The target is a carrier domain-containing protein from unclassified Aureimonas.

Target sequence, possibly a single domain: MSHPQCDVVLAQVLHAVADVLNVPKTEIGIDTRAADLEAWDSFGHVRIVLALEQLFAVELSMAEIEAADSIAGLVSVIEAAGRRAEARPDQ

Starting nanobody, numbered sequentially along the chain: QVQLVETGGGLVQAGGSLRLSCAASGNIFSADDLGWFRQAPGKQRELVAAISDDDKIKYADSVKGRFTISRDNTKGSVYLQMNSLKPEDTAVYYCAALTPIESYRFSIYWGRGTQVTVSS

Backbone model:
Amino acid sequence: MSHPQCDVVLAQVLHAVADVLNVPKTEIGIDTRAADLEAWDSFGHVRIVLALEQLFAVELSMAEIEAADSIAGLVSVIEAAGRRAEARPDQ
Amino acid sequence: QVQLVETGGGLVQAGGSLRLSCAASGNIFSADDLGWFRQAPGKQRELVAAISDDDKIKYADSVKGRFTISRDNTKGSVYLQMNSLKPEDTAVYYCAALTPIESYRFSIYWGRGTQVTVSS
């Protein structure tokens, strides 16, 4: 059961991934892993991360980038990074 | 501790050419996917060209036919030949190396970037 705020982040992540990879949004969901999509290769992953960092105005650590190999993983690291950015608003 | 260093940027008139080079310390090129990205002011960093470890090449549609990526594994270098340059090619260009950890996970190494400015 998702919360309304989590649904917003999930929807934004799904849209960004679908757009970057040029795949239909109907073919991806929260359980989609990078291994499930041929288009989600190493450069595809970098393009996704860059798009999400700009969309959410956050910076992901290298460990977060390496660990986020699914839609759910991307949502998780984006939410954690968003909390860090709120804690340091004018840095 | 991989370091990537870009060279070859500068100011050029529209229609001109530049050749970017990227050299790496260490042994990251033999197994890596390599690429060039660019970022214009106020825009997202975008893929320009990529070359896989098995030499498959991809280009952004905006540069196809004008830019050529190549690699020299003996020198540990990747290159971007940019011909027929346009003002919209103005950006900071970044070299990137993606080192596989597993089949769908990788470490990302970025260069510091080199400015390319194309005047009309």

All structures and binding outcomes here come from computational prediction, not from measurement.

The first trial changes arginine 105 to asparagine in the binder's CDR3, where the arginine only grazes the target's Glu66, Ala67 and Asp69. Judged against the starting design, the substitution confers essentially no change in predicted binding. The pose shifts, and the asparagine still brushes Glu66 and Asp69, so the positive charge seems to contribute little here. The starting design remains the running best.

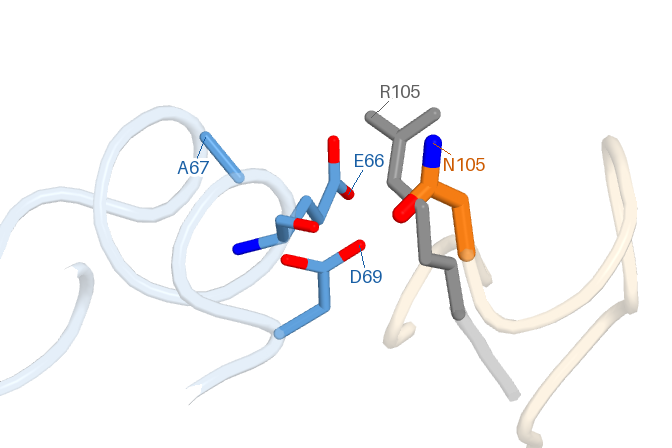
Arginine 105 (old side chain, gray) to asparagine (new, orange), beside the target's Glu66, Ala67 and Asp69 (blue). In every panel, a dashed line is a polar contact in that particular model; the discussion ignores those that don't recur across predictions.

Next to be evaluated is serine 52 to tyrosine, at a CDR2 position with no consistent target contact. The resulting binder is predicted to be far tighter than the running best. The pose shifts, and Tyr52 hydrogen-bonds to the target's Asp41 while lying against both Asp41 and Phe43. Tyrosine probably suits this spot because it offers a ring to the aromatic neighbor and a hydroxyl to the acidic one, at a reach serine lacks. It is carried forward.

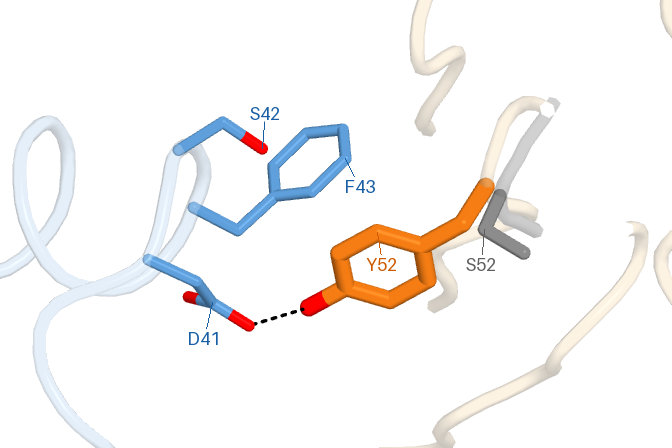
Serine 52 to tyrosine, with the target's Asp41, Ser42 and Phe43.

The third trial combines alanine 50 to tryptophan in CDR2 with phenylalanine 106 to leucine in CDR3. The alanine touches the target's Phe43, and the phenylalanine its Ser42. For this pair, predicted binding is much lower, and no reliable complex emerges. Tryptophan may crowd Phe43, or leucine may cover too little surface, but the effects cannot be separated. Neither is kept.

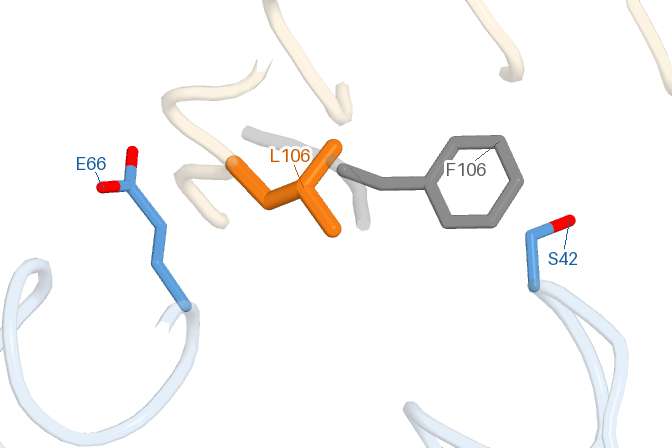
Phenylalanine 106 to leucine, with the target's Ser42 and Glu66.

Consider serine 30 to alanine, at a CDR1 position that makes no lasting contact with the target. This substitution tends to leave predicted binding alone. The alanine is likewise out of contact, which probably explains the indifference, although the binder's Phe106 picks up the target's His45. Serine stays.

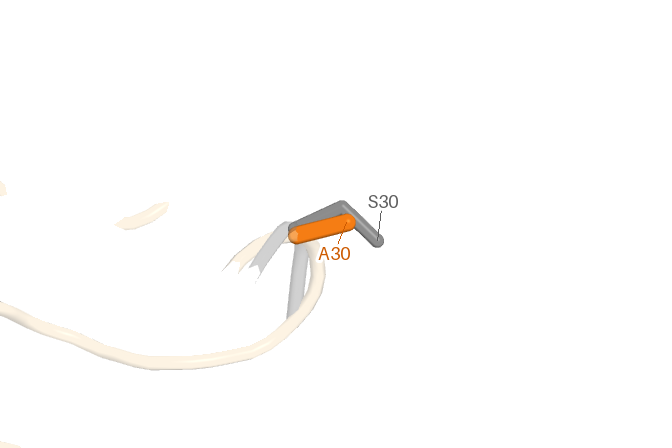
Serine 30 to alanine, with no target residue near enough to draw.

The fifth trial changes aspartate 33 to threonine in CDR1 and tyrosine 104 to isoleucine in CDR3. The aspartate hydrogen-bonds to the target's Ser42 and touches Phe43, while the tyrosine rests on Ala34 and Ala35. With both substitutions, the binder is predicted to grip far worse, and its placement becomes uncertain. Losing the carboxylate's hydrogen bond is one possible cause, though isoleucine may share the blame. Both are dropped.

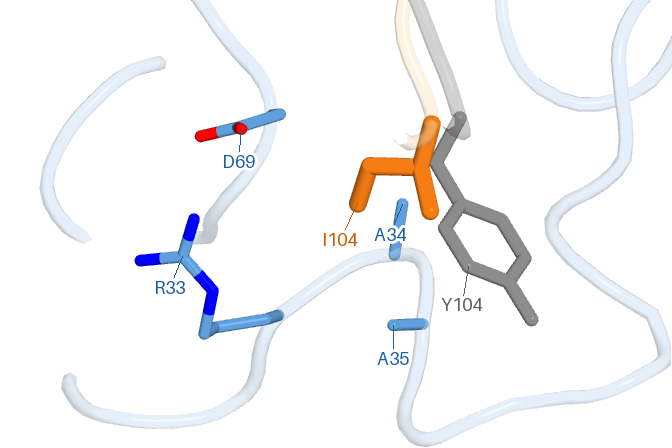
Tyrosine 104 to isoleucine, overlaid on the earlier pose, with the target's Arg33, Ala34, Ala35 and Asp69.

Two CDR3 substitutions follow, leucine 98 to isoleucine and tyrosine 104 to glycine. The leucine meets the target's Ser42, Phe43 and Val46, and the tyrosine its Ala34 and Ala35. Judged against the running best, the pair confers improved predicted binding. Ile98 keeps the same partners, while Gly104 only skims the surface. Elsewhere, the binder's Phe106 gains contact with Asp41 and His45 and its Asp33 settles against Ser42, although its Lys58 loses a salt bridge to Asp41. A differently branched side chain or a more flexible loop may seat CDR3 better. Both are carried forward, with the credit undivided.

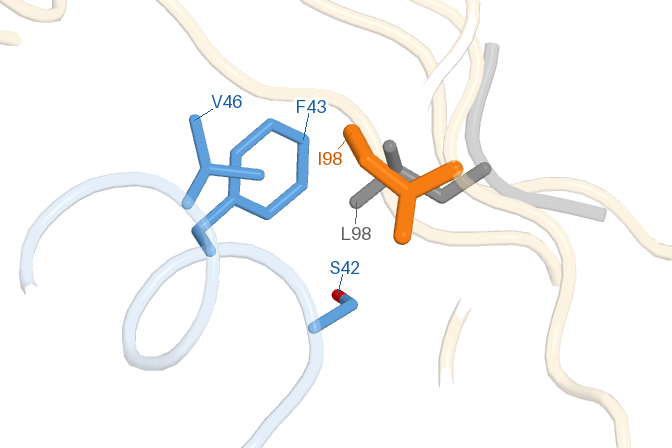
Leucine 98 to isoleucine, with the target's Ser42, Phe43 and Val46.

The seventh trial evaluates phenylalanine 106 to valine, replacing a ring that now spans the target's Asp41, Ser42 and His45. The result is a looser predicted binder than the running best. Valine retains only His45, and the return of the binder's Lys58 salt bridge does not compensate. The short side chain apparently cannot cover this patch, and phenylalanine stays.

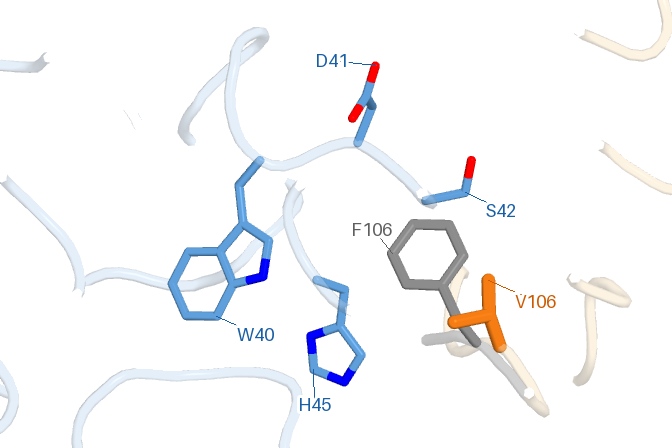
Phenylalanine 106 to valine, with the target's Trp40, Asp41, Ser42 and His45.

The next trial pairs phenylalanine 106 to valine with tyrosine 52 to threonine, changing both rings that touch the target's Asp41. For this combination, predicted binding is far lower, with no dependable pose. The loss exceeds that from valine alone, suggesting that threonine's hydroxyl cannot stand in for tyrosine's reach and aromatic surface. The pair is discarded.

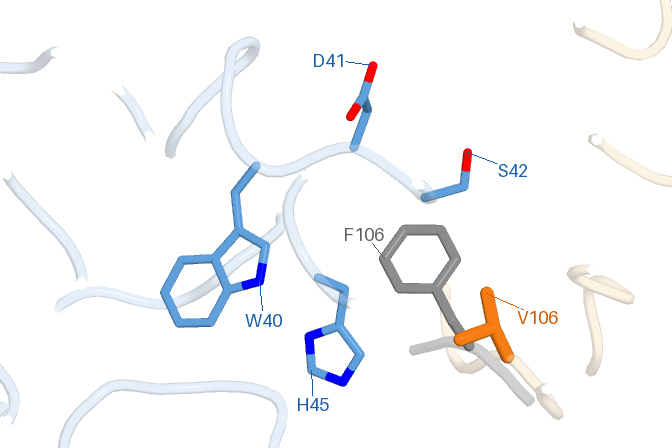
Phenylalanine 106 to valine, overlaid on the earlier pose, with the target's Trp40, Asp41, Ser42 and His45.

Consider now glycine 104 to phenylalanine, where the glycine lies at the fringe of the target's Ala34, Ala35 and Asp69. This substitution tends to worsen predicted binding. The ring does settle on both alanines, as tyrosine once did, so added contact is not enough. The loop may benefit more from glycine's small size or backbone freedom, and glycine is retained.

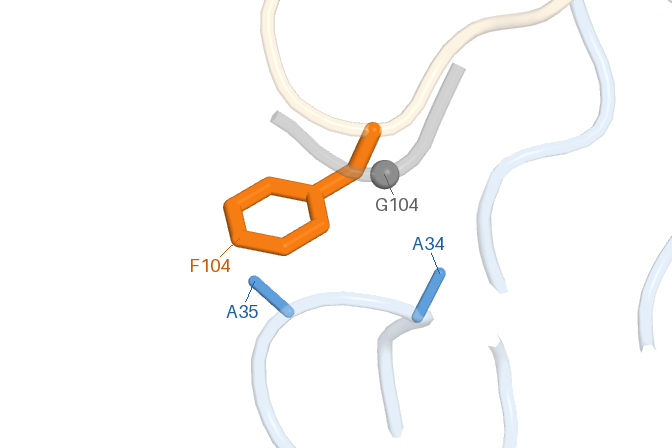
Glycine 104 to phenylalanine, with the target's Ala34 and Ala35.

The tenth trial changes aspartate 33 to leucine and tyrosine 52 to valine. The original residues hydrogen-bond to the target's Ser42 and Asp41, respectively, and both touch Phe43. With these substitutions, the modelled binder grips far worse. Both hydrogen bonds vanish: Leu33 keeps only Phe43, and Val52 hardly reaches it. The binder's Phe37 and Ala50 also leave Phe43, though Lys58 moves onto it, and its Gln44 loses a hydrogen bond to the target's Leu50 backbone. Nonpolar side chains alone seem unable to hold this region in register, and neither is kept.

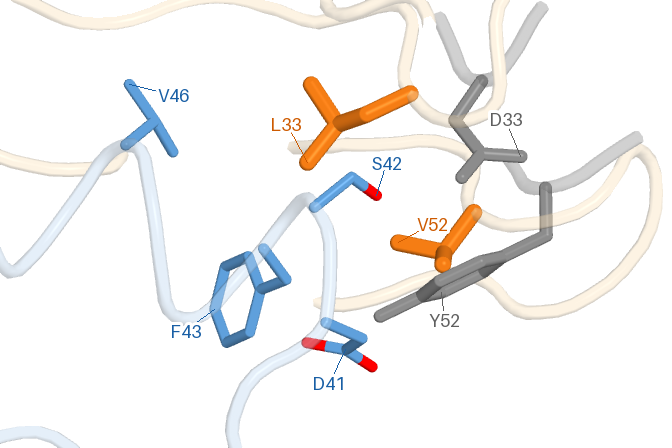
Aspartate 33 to leucine and tyrosine 52 to valine, with the target's Asp41, Ser42, Phe43 and Val46.

Phenylalanine 106 to methionine again replaces the ring lying across the target's Asp41, Ser42 and His45. Judged against the running best, it confers greatly diminished predicted binding. Methionine keeps Ser42 and His45 but misses Asp41. The binder's Asp33, Ile101 and Tyr109 also lose their packing against Ser42, Glu66 and Met62, respectively. The rigid ring may help organize its surroundings in a way a flexible chain cannot, and it stays.

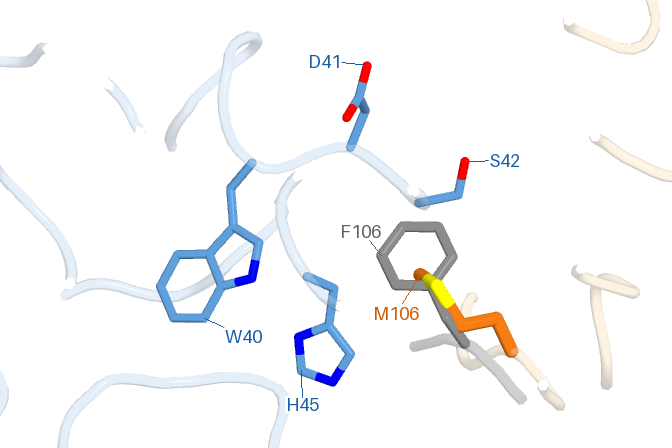
Phenylalanine 106 to methionine, with the target's Trp40, Asp41, Ser42 and His45.

The twelfth trial evaluates glycine 35 to tyrosine in CDR1, where the glycine just reaches the target's Phe43, together with phenylalanine 106 to tyrosine on the Asp41, Ser42 and His45 patch. The resulting binder is predicted to be far looser and finds no convincing pose. There may be no room for a ring at 35 or for an added hydroxyl at 106. Both are set aside.

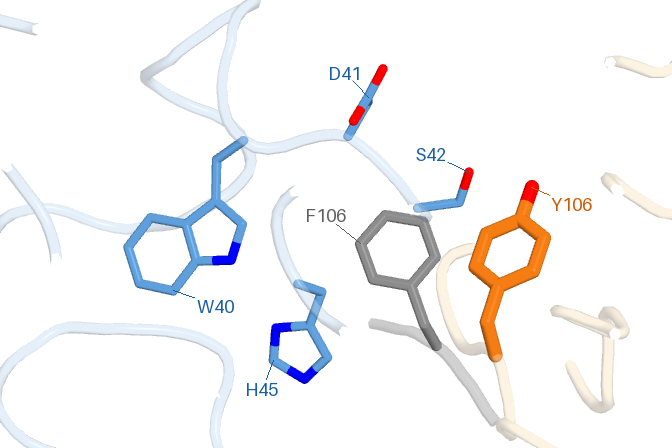
Phenylalanine 106 to tyrosine, overlaid on the earlier pose, with the target's Trp40, Asp41, Ser42 and His45.

In CDR3, serine 107 to histidine comes with isoleucine 108 to methionine. The serine hydrogen-bonds to the target's Glu66, and the isoleucine touches Val46 and Ile65. For this pair, predicted binding is lower. His107 preserves the hydrogen bond and Met108 adds the target's Met62 to its partners, but the binder's Tyr109 loses Met62. The extra bulk may simply displace a neighbor, though the contacts do not clearly explain the decline. Neither is adopted.

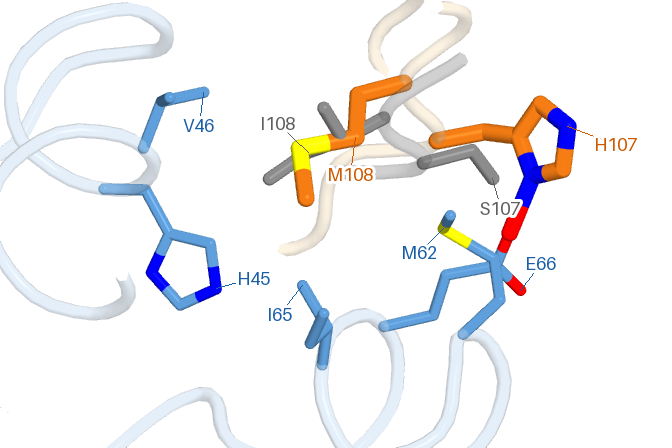
Serine 107 to histidine and isoleucine 108 to methionine, with the target's His45, Val46, Met62, Ile65 and Glu66.

Consider isoleucine 101 to leucine, at a CDR3 position resting against the target's Glu66. This substitution tends to leave predicted binding unchanged. Leucine makes the same contact, so the exact branching probably matters little. Isoleucine remains.

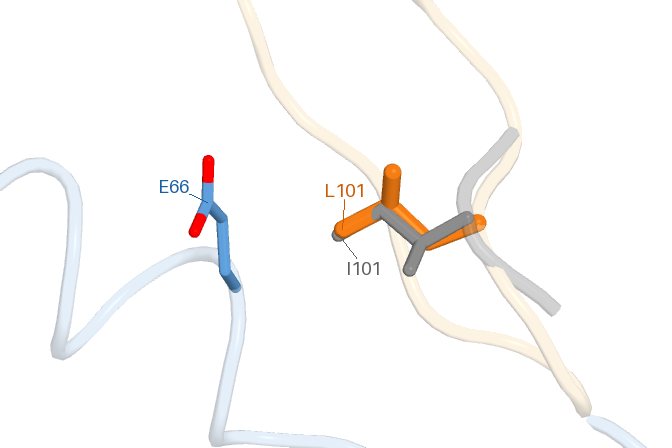
Isoleucine 101 to leucine, with the target's Glu66.

The fifteenth trial changes aspartate 33 to tyrosine and tyrosine 109 to leucine. The aspartate engages the target's Ser42 and Phe43, and the CDR3 tyrosine lies on Met62. With this pair, the binder is expected to grip far worse, and it cannot be placed reliably. Crowding near Ser42 and reduced cover of Met62 are both plausible causes. The running best is unchanged.

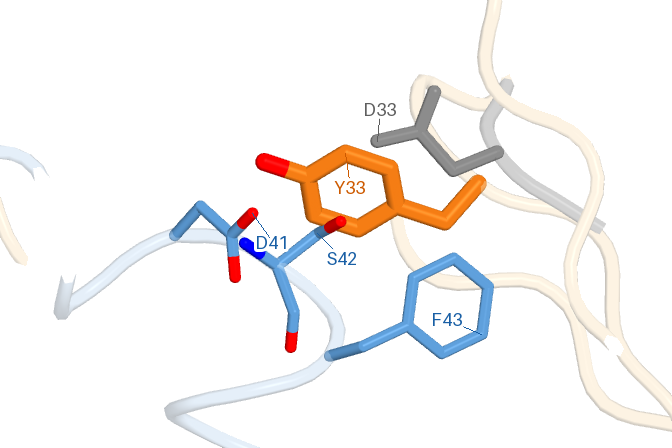
Aspartate 33 to tyrosine, overlaid on the earlier pose, with the target's Asp41, Ser42 and Phe43.

Next come proline 100 to lysine and isoleucine 108 to valine, both in CDR3. The proline has no regular target partner, while the isoleucine touches the target's Val46 and Ile65. Judged against the running best, the pair confers improved predicted binding. Lys100 also stays out of contact, and Val108 keeps only Val46. The binder's Lys58 regains its salt bridge to Asp41, while its Asp33 loses packing against Ser42 but keeps the hydrogen bond. These contacts leave the gain largely unexplained, though removing proline or trimming position 108 may relax the loop. Both are carried forward.

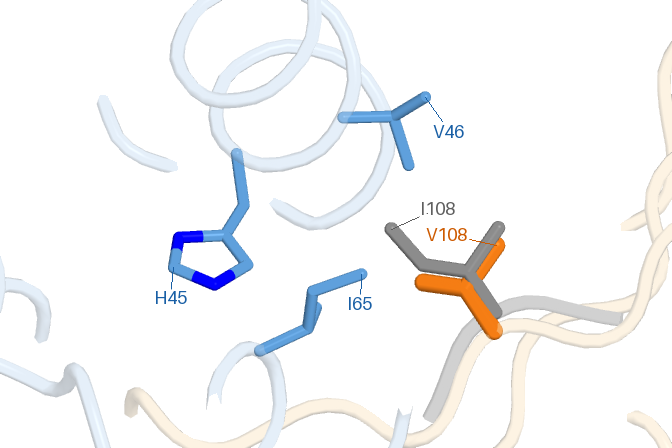
Isoleucine 108 to valine, with the target's His45, Val46 and Ile65.

The seventeenth trial evaluates aspartate 33 to lysine with lysine 58 to leucine. The aspartate hydrogen-bonds to the target's Ser42, and the CDR2 lysine pairs with Asp41. The result is a far looser predicted binder, without a trustworthy pose. Two polar links are altered at once, but an earlier design improved while losing the salt bridge, which casts somewhat more suspicion on position 33. Neither substitution is kept.

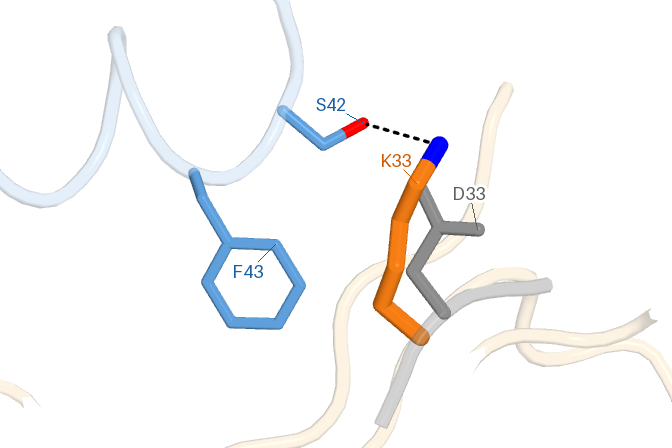
Aspartate 33 to lysine, with the target's Ser42 and Phe43.

Aspartate 33 to histidine and glycine 35 to leucine both alter CDR1, where the aspartate bonds to the target's Ser42 and the glycine lies just beside Phe43. For this pair, predicted binding is much lower, and no clear binding position is found. Either larger side chain could deny Phe43 the room it needs. Both are dropped.

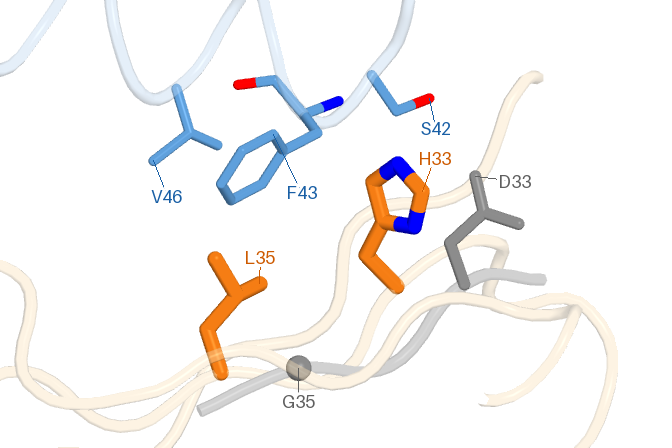
Aspartate 33 to histidine and glycine 35 to leucine, with the target's Ser42, Phe43 and Val46.

Consider isoleucine 101 to asparagine together with serine 107 to histidine. Both original residues lie against the target's Glu66, and the serine also hydrogen-bonds to it. The pair tends to worsen predicted binding. Asn101 only brushes Glu66, and His107 turns to Met62, which the binder's Tyr109 again loses. The binder's Arg105 trades a hydrogen bond to the Glu66 backbone for a salt bridge to Asp69. A weakened hold around Glu66 is a likely reason, and neither substitution is retained.

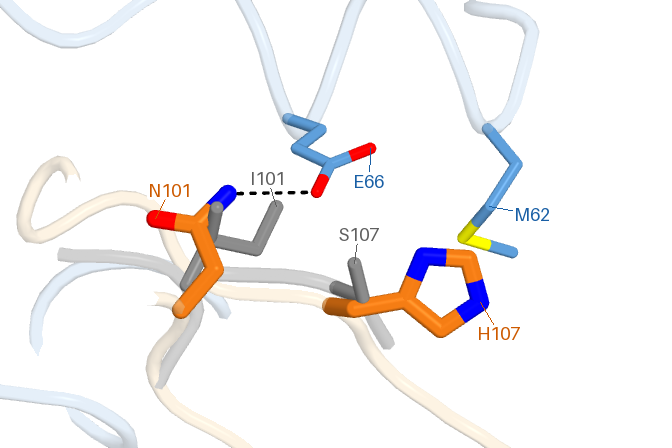
Isoleucine 101 to asparagine and serine 107 to histidine, with the target's Met62 and Glu66.

The best design overall comes from the sixteenth trial. It carries serine 52 to tyrosine, leucine 98 to isoleucine, proline 100 to lysine, tyrosine 104 to glycine and isoleucine 108 to valine. It is predicted to bind far better than the starting design, through a confidently modelled interface.

Final sequence: QVQLVETGGGLVQAGGSLRLSCAASGNIFSADDLGWFRQAPGKQRELVAAIYDDDKIKYADSVKGRFTISRDNTKGSVYLQMNSLKPEDTAVYYCAAITKIESGRFSVYWGRGTQVTVSS

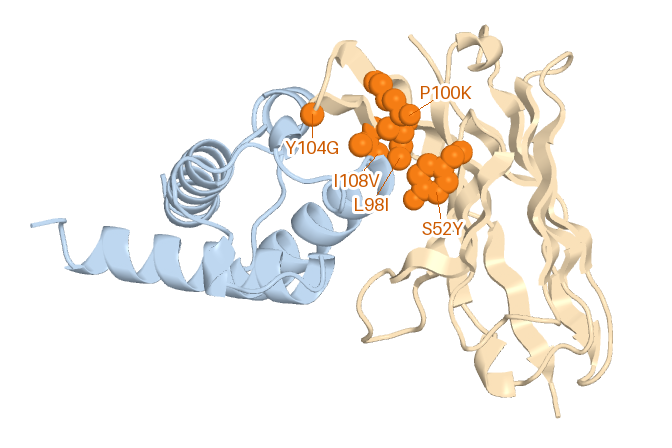
The whole final complex, with the target in pale blue, the binder in pale orange and the side chains that differ from the start as orange spheres.

The predictions favor a binder that surrounds the target's Asp41, Ser42 and Phe43 with a mixture of rings and polar groups. The clearest preferences are for tyrosine at binder position 52, which both packs and hydrogen-bonds, and phenylalanine at 106, where valine and methionine each fall short. Aspartate appears preferred at 33, although every replacement came with a second substitution. The Lys58 salt bridge to Asp41 seems less essential.

The target's nonpolar Phe43, Val46 and Leu50 are covered by the binder's Ile98 and Val108 and by the untested framework residues Phe37, Arg45, Leu47 and Trp110. At the target's Glu66, the predictions favor a small hydrogen-bonding serine at binder position 107 and either isoleucine or leucine at 101, with Tyr109 left on the target's Met62. They disfavor phenylalanine at 104 and, on the weaker evidence of paired substitutions, added bulk at 35, 50, 107 and 108. At those positions, the predictions favor leaving room over reaching for more contact.